The target was a CRP-like cAMP-binding protein from Hoyosella.

Target sequence: MPLRPDDVDALAARIQARSYDFAERIFTGGEASAGVWIVKSGRVELTVGSGKRRVVVQILRGGDVDGDVQHFLGHPMPYSAHALGDATLLFLGVRDFEDLLSRHPTVARRWLQTVAQRVATSQDRIIGLLGCGMVEQVARMLIDEAVDGVVELPQKTLAAMLGVQRQSLNRVLKKFERAGFVRVRYSAVDILNMHGLAAAVTA

Starting binder: SKGLFDRLAEVVERMRDGGGRAEVRDYIAALEDESVEAARAVIGRIADPEAREIFERVLERFQRADPDGREIIVDQIESELN

Predicted structure:
Amino acid sequence: MPLRPDDVDALAARIQARSYDFAERIFTGGEASAGVWIVKSGRVELTVGSGKRRVVVQILRGGDVDGDVQHFLGHPMPYSAHALGDATLLFLGVRDFEDLLSRHPTVARRWLQTVAQRVATSQDRIIGLLGCGMVEQVARMLIDEAVDGVVELPQKTLAAMLGVQRQSLNRVLKKFERAGFVRVRYSAVDILNMHGLAAAVTA
Amino acid sequence: SKGLFDRLAEVVERMRDGGGRAEVRDYIAALEDESVEAARAVIGRIADPEAREIFERVLERFQRADPDGREIIVDQIESELN
């Protein structure tokens, strides 16, 4: 979250709060970035492709940002965004975003740090996808996606995030469940033993 | 206050556990066929007034949704059914 509460208060007249209903489109891949989005509450799914080739690039949650990189680079959005449940996002148009950065150098520096951190996180995800076996990839994803020990996502979404079949994901989840590391529920995975799950990540 | 997503999950869970699985499957099939008439026919067979209201609201959202949004709706109902 590159904006502190004081920054949001100072920008209240320029920041637009936008509410999105379950499954509503927020933006479409291929469109130019009109500004920056900040998730205030709820979850946003970023996707590429459709049907069997659908890939979930990321799930955005409160404090997550998008559209800024594409604006800086002059590139179209590389994915589409939809609300998974009801979501509220903050939107700051291009002009107001650039004005924010020019008027508030400390915000601009924090924003750069946020972008740098997203690059590092993406690099770690790439390393996991290319360099780890299925068991380790599932363990890494569960640890990364957990909020208060719960991964509240359907198995179809989790499989799409890994680029694997649901059956393959399910086999690993059952393995972890038998080991006592997790409990599988409809649309959720409870982490019962984080230490055991984390040990599955290390080589 | 709970939104449509959370209320949908609760309604499908009740129907799954309460002998309404066939109606939920028929509703999913109607959405997959993009048949509003079929979806409303299924809704009319549902006894629970809250489930009828929620399925009608979901149908309205499905009609406005793009293809990706429609897939999200179907996948969510299917996931809650299982």

All the structures and binding effects we describe came from computational prediction, and none from measurement at the bench.

## Mutant 1: Position 61

We began with the starting binder as our reference and changed its Arg61 to Glu. This helix 4 arginine lay against the target's Asp21 and formed salt bridges with Asp21 and Asp86.

Predicted binding was much weaker, and no reliable complex emerged. Most likely, the target's aspartates repelled the new negative charge.

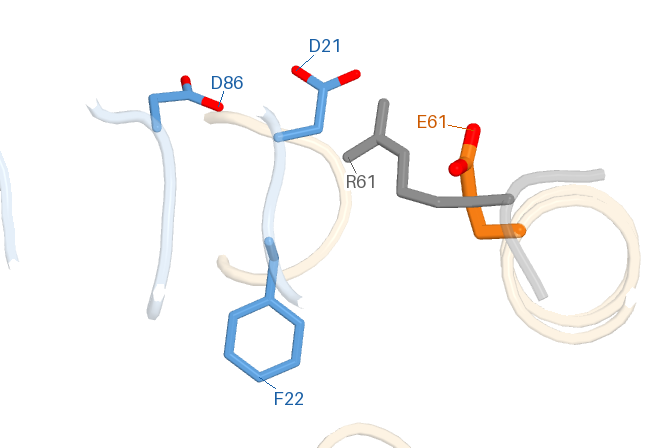
Arg61 to Glu near Asp21, Phe22 and Asp86, with the old side chain gray, the new one orange and target residues blue. In every panel, a dashed line is a polar contact in that particular model; only those that persist from model to model count as bonds in the text.

## Mutant 2: Positions 61 and 66

Next came Arg61 to Met, with Asp66 to Glu. Asp66, in a binder loop, paired with the target's Arg25 and hydrogen-bonded to its His82.

This mutant underperformed in silico. Met61 reached the target's Phe22 but formed no salt bridges, while Glu66 kept Arg25 and lost His82. Either loss might have outweighed the contacts gained elsewhere.

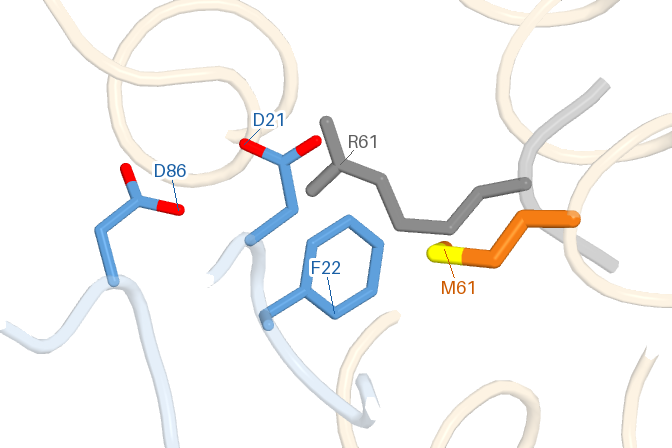
Arg61 to Met beside target Asp21, Phe22 and Asp86.

## Mutant 3: Positions 8, 66 and 76

Here three aromatics went in: Leu8 to Phe, Asp66 to Tyr and Gln76 to Phe. Leu8 and Gln76 both rested on the target's Phe22, while Asp66 held its Arg25 and His82.

The combination was computed to be highly unfavorable, and the binder could not be placed with confidence. Crowding or the loss of Asp66's charge was plausible, but we could not blame any single swap.

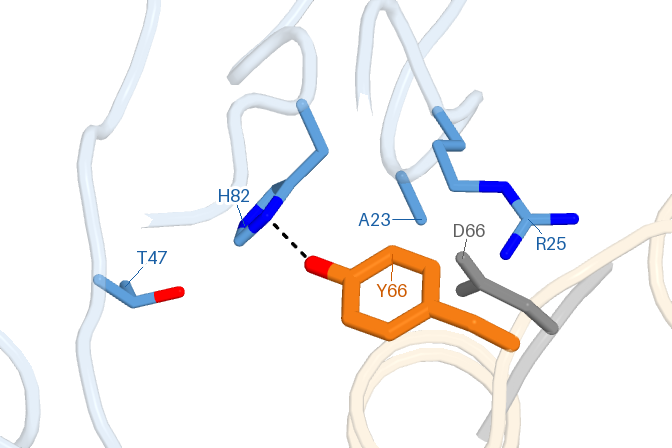
Asp66 to Tyr among target Ala23, Arg25, Thr47 and His82.

## Mutant 4: Position 69

In helix 5 we tried Gly69 to Ile, where the glycine only grazed the target's Ala23 and His82.

Predicted binding was essentially unchanged. Ile69 nestled against both, and against Arg25, but the binder shifted and its Phe5, Leu8 and Arg61 each lost a contact. Gains and losses apparently canceled, and we kept the reference.

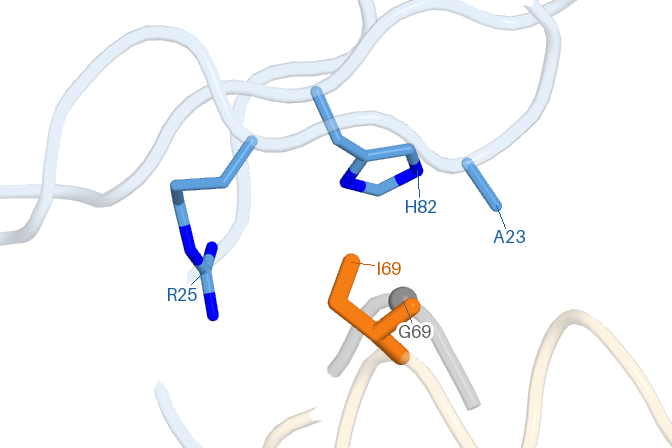
Gly69 to Ile facing target Ala23, Arg25 and His82.

## Mutant 5: Position 3

Near the binder's N-terminus came Gly3 to Ser. This loop glycine had only marginal contact with the target's Asp86.

The swap was predicted to be beneficial, and this became the reference. Ser3 hydrogen-bonded to Asp86, and the binder's Ser79 now met the target's Tyr186. A small hydroxyl donor probably suited the nearby carboxylate.

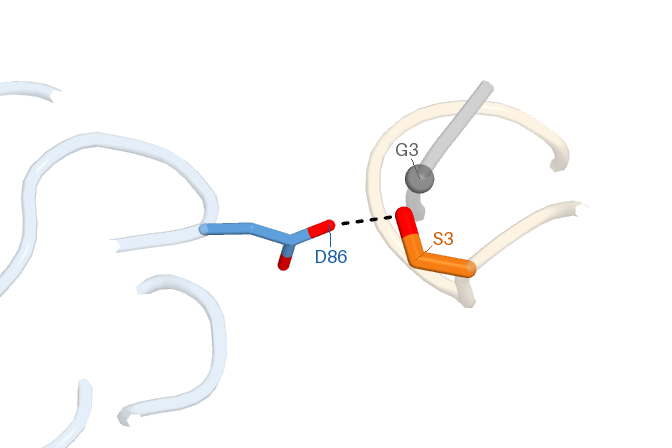
Gly3 to Ser next to target Asp86.

## Mutant 6: Position 61

Then came Arg61 to His. In the new reference, the arginine paired with the target's Asp21 and hydrogen-bonded to the backbone of its Phe22.

Predicted binding was reduced. His61 still touched Asp21 but made neither polar bond, and salt bridges from the binder's Asp68 and Glu71 disappeared too. Histidine, shorter and mostly uncharged, seemed a poor substitute.

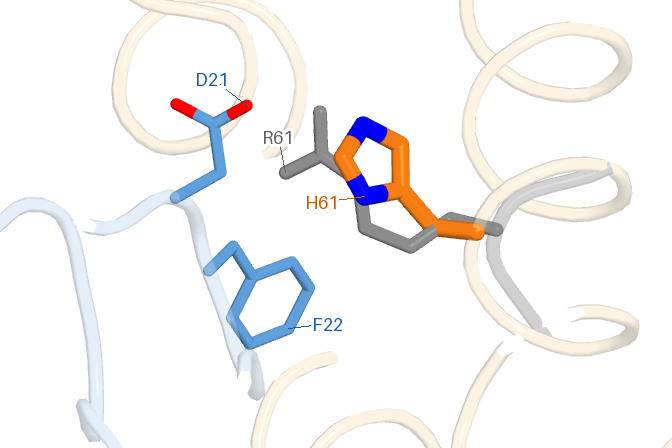
Arg61 to His with target Asp21 and Phe22.

## Mutant 7: Positions 68, 76 and 78

Helix 5 received Asp68 to Ala, Gln76 to Phe and Glu78 to Asp. On the target, Asp68 engaged Thr47, Arg54 and His82, Gln76 leaned on Phe22, and Glu78 brushed Tyr186.

This mutant outperformed the reference in silico by a wide margin and replaced it. Ala68 retained only His82, Phe76 lay against Phe22, and Asp78 formed a salt bridge with the target's Arg166. Aromatic packing and the new charge pair may both have helped, though their shares were unknown. Phe76 had also been in mutant 3, which pointed suspicion at the other swaps there.

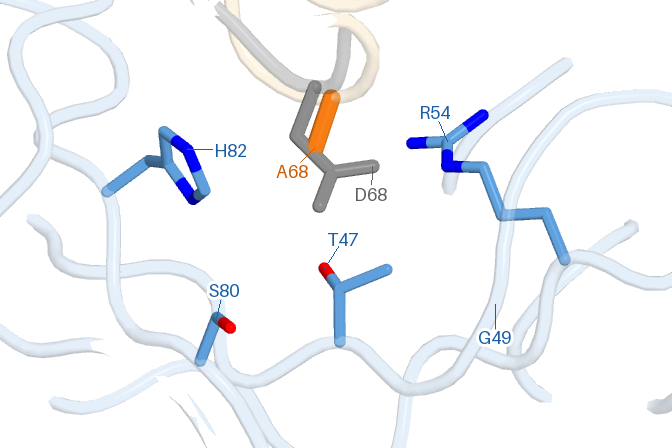
Asp68 to Ala amid target Thr47, Gly49, Arg54, Ser80 and His82.

## Mutant 8: Positions 66 and 81

Two conservative swaps followed, Asp66 to Glu and Leu81 to Ile. Asp66 bonded to the target's Arg25 and His82, whereas Leu81 scarcely reached its Tyr186.

Predicted binding was far weaker. Yet Glu66 kept both partners, and Ile81 stayed peripheral. The contacts did not explain this result.

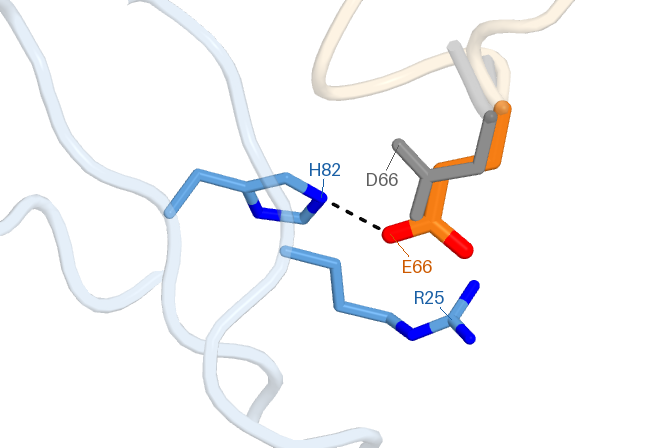
Asp66 to Glu opposite target Arg25 and His82.

## Mutant 9: Positions 4 and 71

We paired Leu4 to Asp with Glu71 to Asp. Leu4 had no lasting target partner, while Glu71 touched the target's Ser50, hydrogen-bonded to its Gly51 backbone and paired with its Arg54.

The pair was computed to be favorable, and we carried both forward. Asp4 stayed off the interface. Asp71 kept the Gly51 bond and lay against Arg54 without the salt bridge, while the binder's Arg61 settled onto the target's Phe22. The binder may have seated better, but the contacts gave no clear reason.

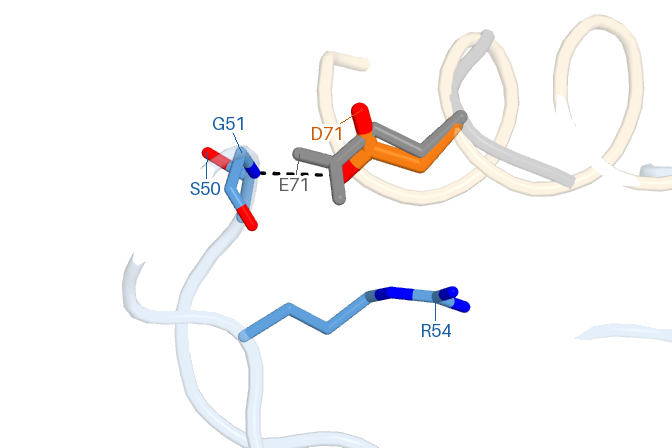
Glu71 to Asp by target Ser50, Gly51 and Arg54.

## Mutant 10: Positions 61, 67 and 75

This mutant combined Arg61 to Asp, Pro67 to Ala and Asp75 to Glu. Arg61 gripped the target's Asp21 and Phe22, Pro67 skimmed its Ser50, and Asp75 paired with its Arg54 while touching Lys156.

The set was predicted to be strongly deleterious. Ala67 and Glu75 preserved the old contacts, but Asp61 disengaged and the binder's Leu8 left Phe22. As in mutant 1, an acid facing Asp21 was the likeliest cause.

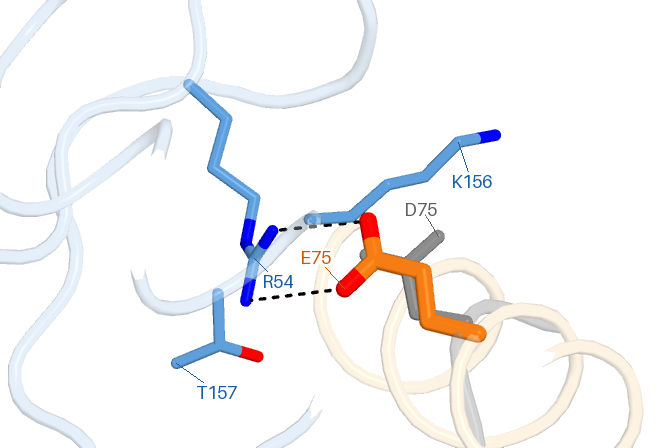
Asp75 to Glu near target Arg54, Lys156 and Thr157.

## Mutant 11: Positions 72 and 78

We turned to Ile72 to Arg and Asp78 to Leu. Ile72 sat among the target's Phe22, Ala23, Glu45, His82 and Leu84, and Asp78 now paired with its Lys156 and Arg166.

Predicted binding was greatly reduced, with no trustworthy arrangement of the chains. A long, charged residue had entered a largely nonpolar site, and a hydrophobic one had replaced an acid between positive charges. Either could have been responsible.

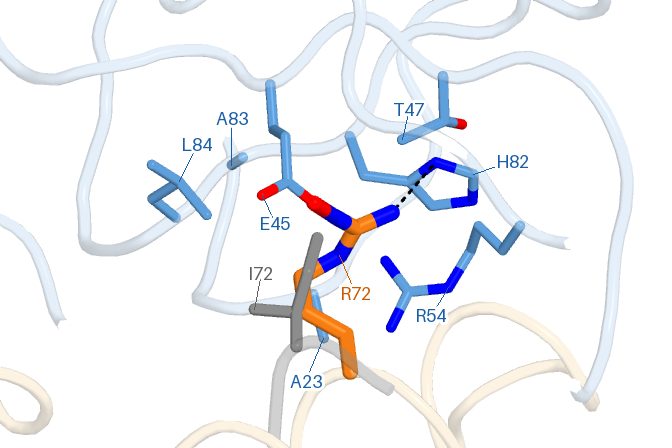
Ile72 to Arg surrounded by target Ala23, Glu45, Thr47, Arg54, His82, Ala83 and Leu84.

## Mutant 12: Positions 3, 80 and 82

At the binder's ends we made Ser3 to His, Glu80 to Asp and Asn82 to Asp. Ser3 hydrogen-bonded to the target's Asp86 and Glu80 to its Ser187, while Asn82 hovered near its Arg166 and Tyr186.

This design badly underperformed in silico. Both new aspartates paired with the target's Arg166, but His3 lost Asp86, and the binder's Leu8 and Arg61 came off Phe22. The new salt bridges apparently could not make up for those losses.

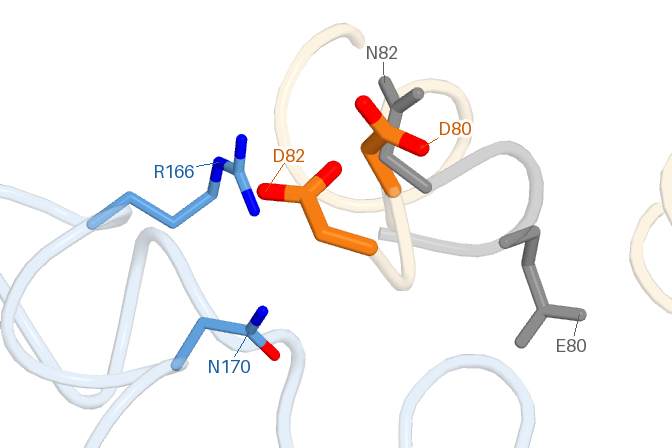
Glu80 to Asp and Asn82 to Asp near target Arg166 and Asn170, with the old binder superimposed on the new pose.

## Mutant 13: Position 76

Next was Phe76 to Leu alone, removing the ring that lay against the target's Phe22.

Predicted binding was weaker. Leu76 still reached Phe22, but the binder's Ile72 no longer did, and its Glu80 lost the bond to the target's Ser187. This isolated swap suggested that the ring filled the site better and supported neighboring contacts.

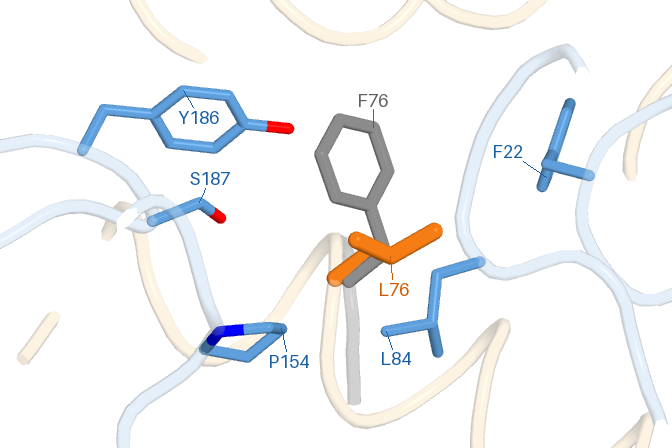
Phe76 to Leu with target Phe22, Leu84, Pro154, Tyr186 and Ser187.

## Mutant 14: Positions 61 and 76

We then joined Arg61 to His with Phe76 to Tyr. Both original residues touched the target's Phe22, and Arg61 also paired with its Asp21.

Together they were computed to be very unfavorable. Tyr76 stayed on Phe22, but His61 made no persistent contact, and the binder's Ser3, Phe5 and Leu8 each lost a partner. Histidine had already lowered predicted binding alone, so tyrosine's share remained uncertain.

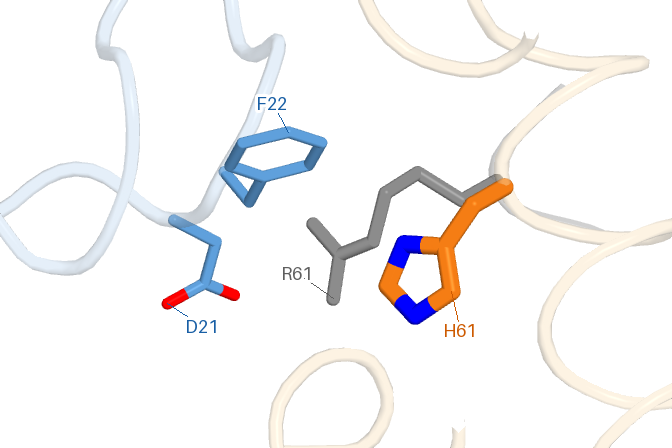
Arg61 to His alongside target Asp21 and Phe22.

## Mutant 15: Positions 61 and 80

Here the swaps were Arg61 to Leu and Glu80 to Gln. Arg61 bonded to the target's Asp21 and Phe22 backbone, and Glu80 to its Ser187.

The mutant was predicted to be deleterious. Gln80 kept its hydrogen bond, while Leu61 merely rested on Phe22 and the binder's Leu8 slipped off it. As with methionine, nonpolar contact seemed unable to replace the charge pair.

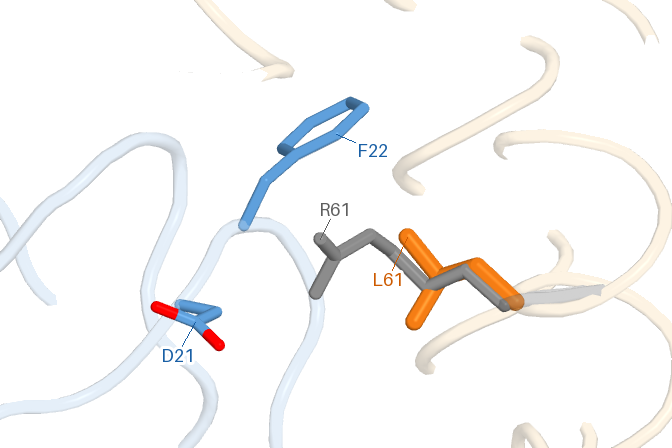
Arg61 to Leu close to target Asp21 and Phe22.

## Mutant 16: Positions 61, 78 and 81

We tested Arg61 to Lys, Asp78 to Glu and Leu81 to Val. On the target, Arg61 held Asp21 and Phe22, Asp78 bridged Lys156 and Arg166, and Leu81 just reached Tyr186.

The trio was predicted to be about neutral, so the reference stood. Lys61 kept the Asp21 salt bridge without Phe22, Glu78 kept Lys156 alone, and Val81 remained marginal. Preserving the charges was probably what mattered.

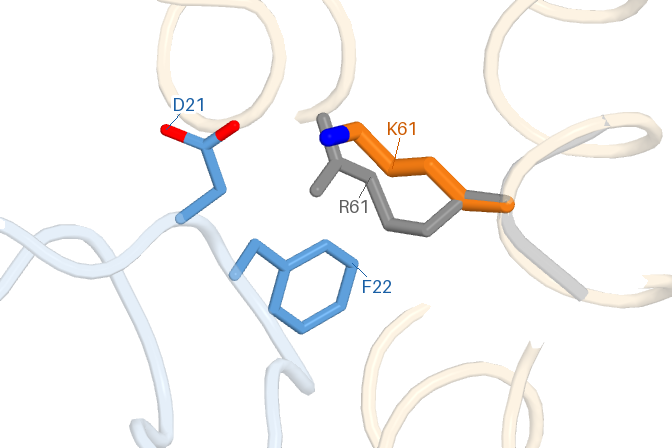
Arg61 to Lys facing target Asp21 and Phe22.

## Mutant 17: Positions 66, 72 and 75

Then came Asp66 to Ala, Ile72 to Ser and Asp75 to Thr. The aspartates paired with the target's Arg25 and Arg54, respectively, and Ile72 filled the patch around its Phe22 and Leu84.

Predicted binding was sharply reduced. Both salt bridges vanished, with Ala66 hardly reaching Arg25 and Thr75 lying against the target's Pro154 and Lys156. Ser72 hydrogen-bonded to the target's Glu45 and His82, but this evidently did not offset the lost charges and nonpolar packing.

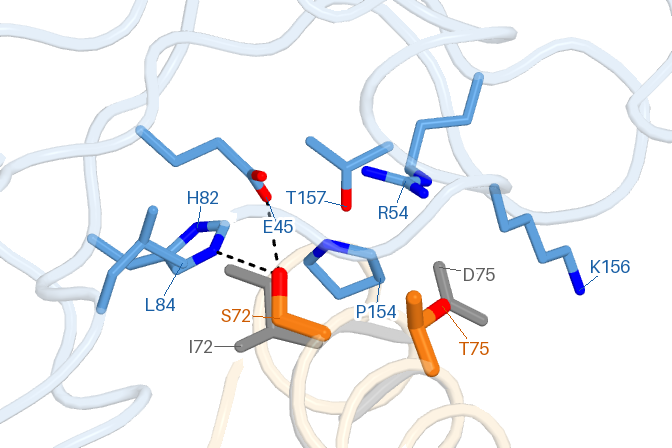
Ile72 to Ser and Asp75 to Thr among target Glu45, Arg54, His82, Leu84, Pro154, Lys156 and Thr157.

## Mutant 18: Positions 68 and 71

We made Ala68 to Asp with Asp71 to Leu. Ala68 lightly touched the target's Thr47, Gly49, Ser50 and His82, while Asp71 bonded to its Gly51 backbone and lay against its Arg54.

The pair underperformed in silico. Leu71 stayed by Arg54 but lost the Gly51 bond. Asp68 paired with Arg54, and the binder's Asp75 switched from that arginine to the target's Lys156. We may simply have traded salt bridges while giving up a hydrogen bond.

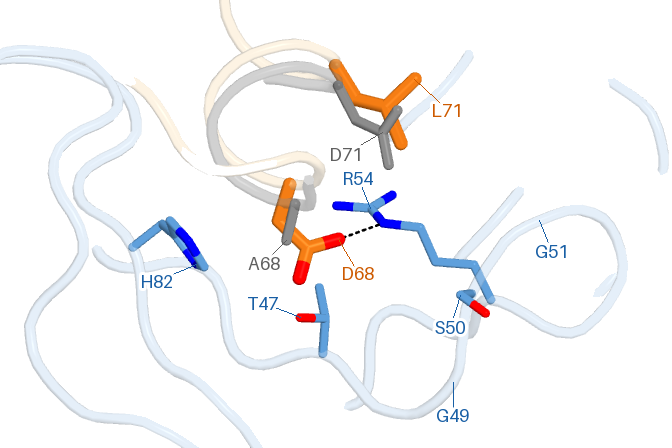
Ala68 to Asp and Asp71 to Leu near target Thr47, Gly49, Ser50, Gly51, Arg54 and His82.

## What the predictions favored

The best design overall was mutant 9, carrying Gly3 to Ser, Leu4 to Asp, Asp68 to Ala, Glu71 to Asp, Gln76 to Phe and Glu78 to Asp. It far outperformed the starting binder in silico, and its interface was modelled with confidence.

Final binder: SKSDFDRLAEVVERMRDGGGRAEVRDYIAALEDESVEAARAVIGRIADPEAREIFERVLERFQRADPAGRDIIVDFIDSELN

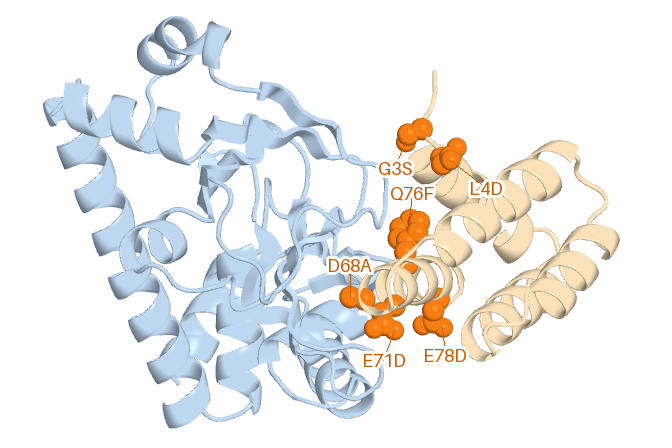
The whole final complex, with the target pale blue, the binder pale orange and side chains differing from the start as orange spheres.

So what did this target want? The predictions favored nonpolar cover for its Phe22, supplied by the binder's Phe5, Leu8, Ile72, Ile73 and Phe76, with phenylalanine preferred over leucine at 76. Beside that patch, they favored a long, positive side chain at binder position 61, arginine or perhaps lysine, facing the target's Asp21. A small hydrogen-bond donor at binder position 3 suited the target's Asp86.

The target's basic residues appeared to want acids: Asp66 for Arg25, Asp75 for Arg54, and Asp78 for Lys156 and Arg166. The binder's Asp71 bonded to the target's Gly51 backbone, Ser79 and Glu80 bonded to its Ser187, and a small Ala68 was sufficient.

The predictions argued against acidic or uncharged residues at binder position 61. More tentatively, since those swaps came in groups, they argued against replacing Asp66, putting polar residues at 72, or gaining peripheral salt bridges at the expense of contact with the target's Phe22.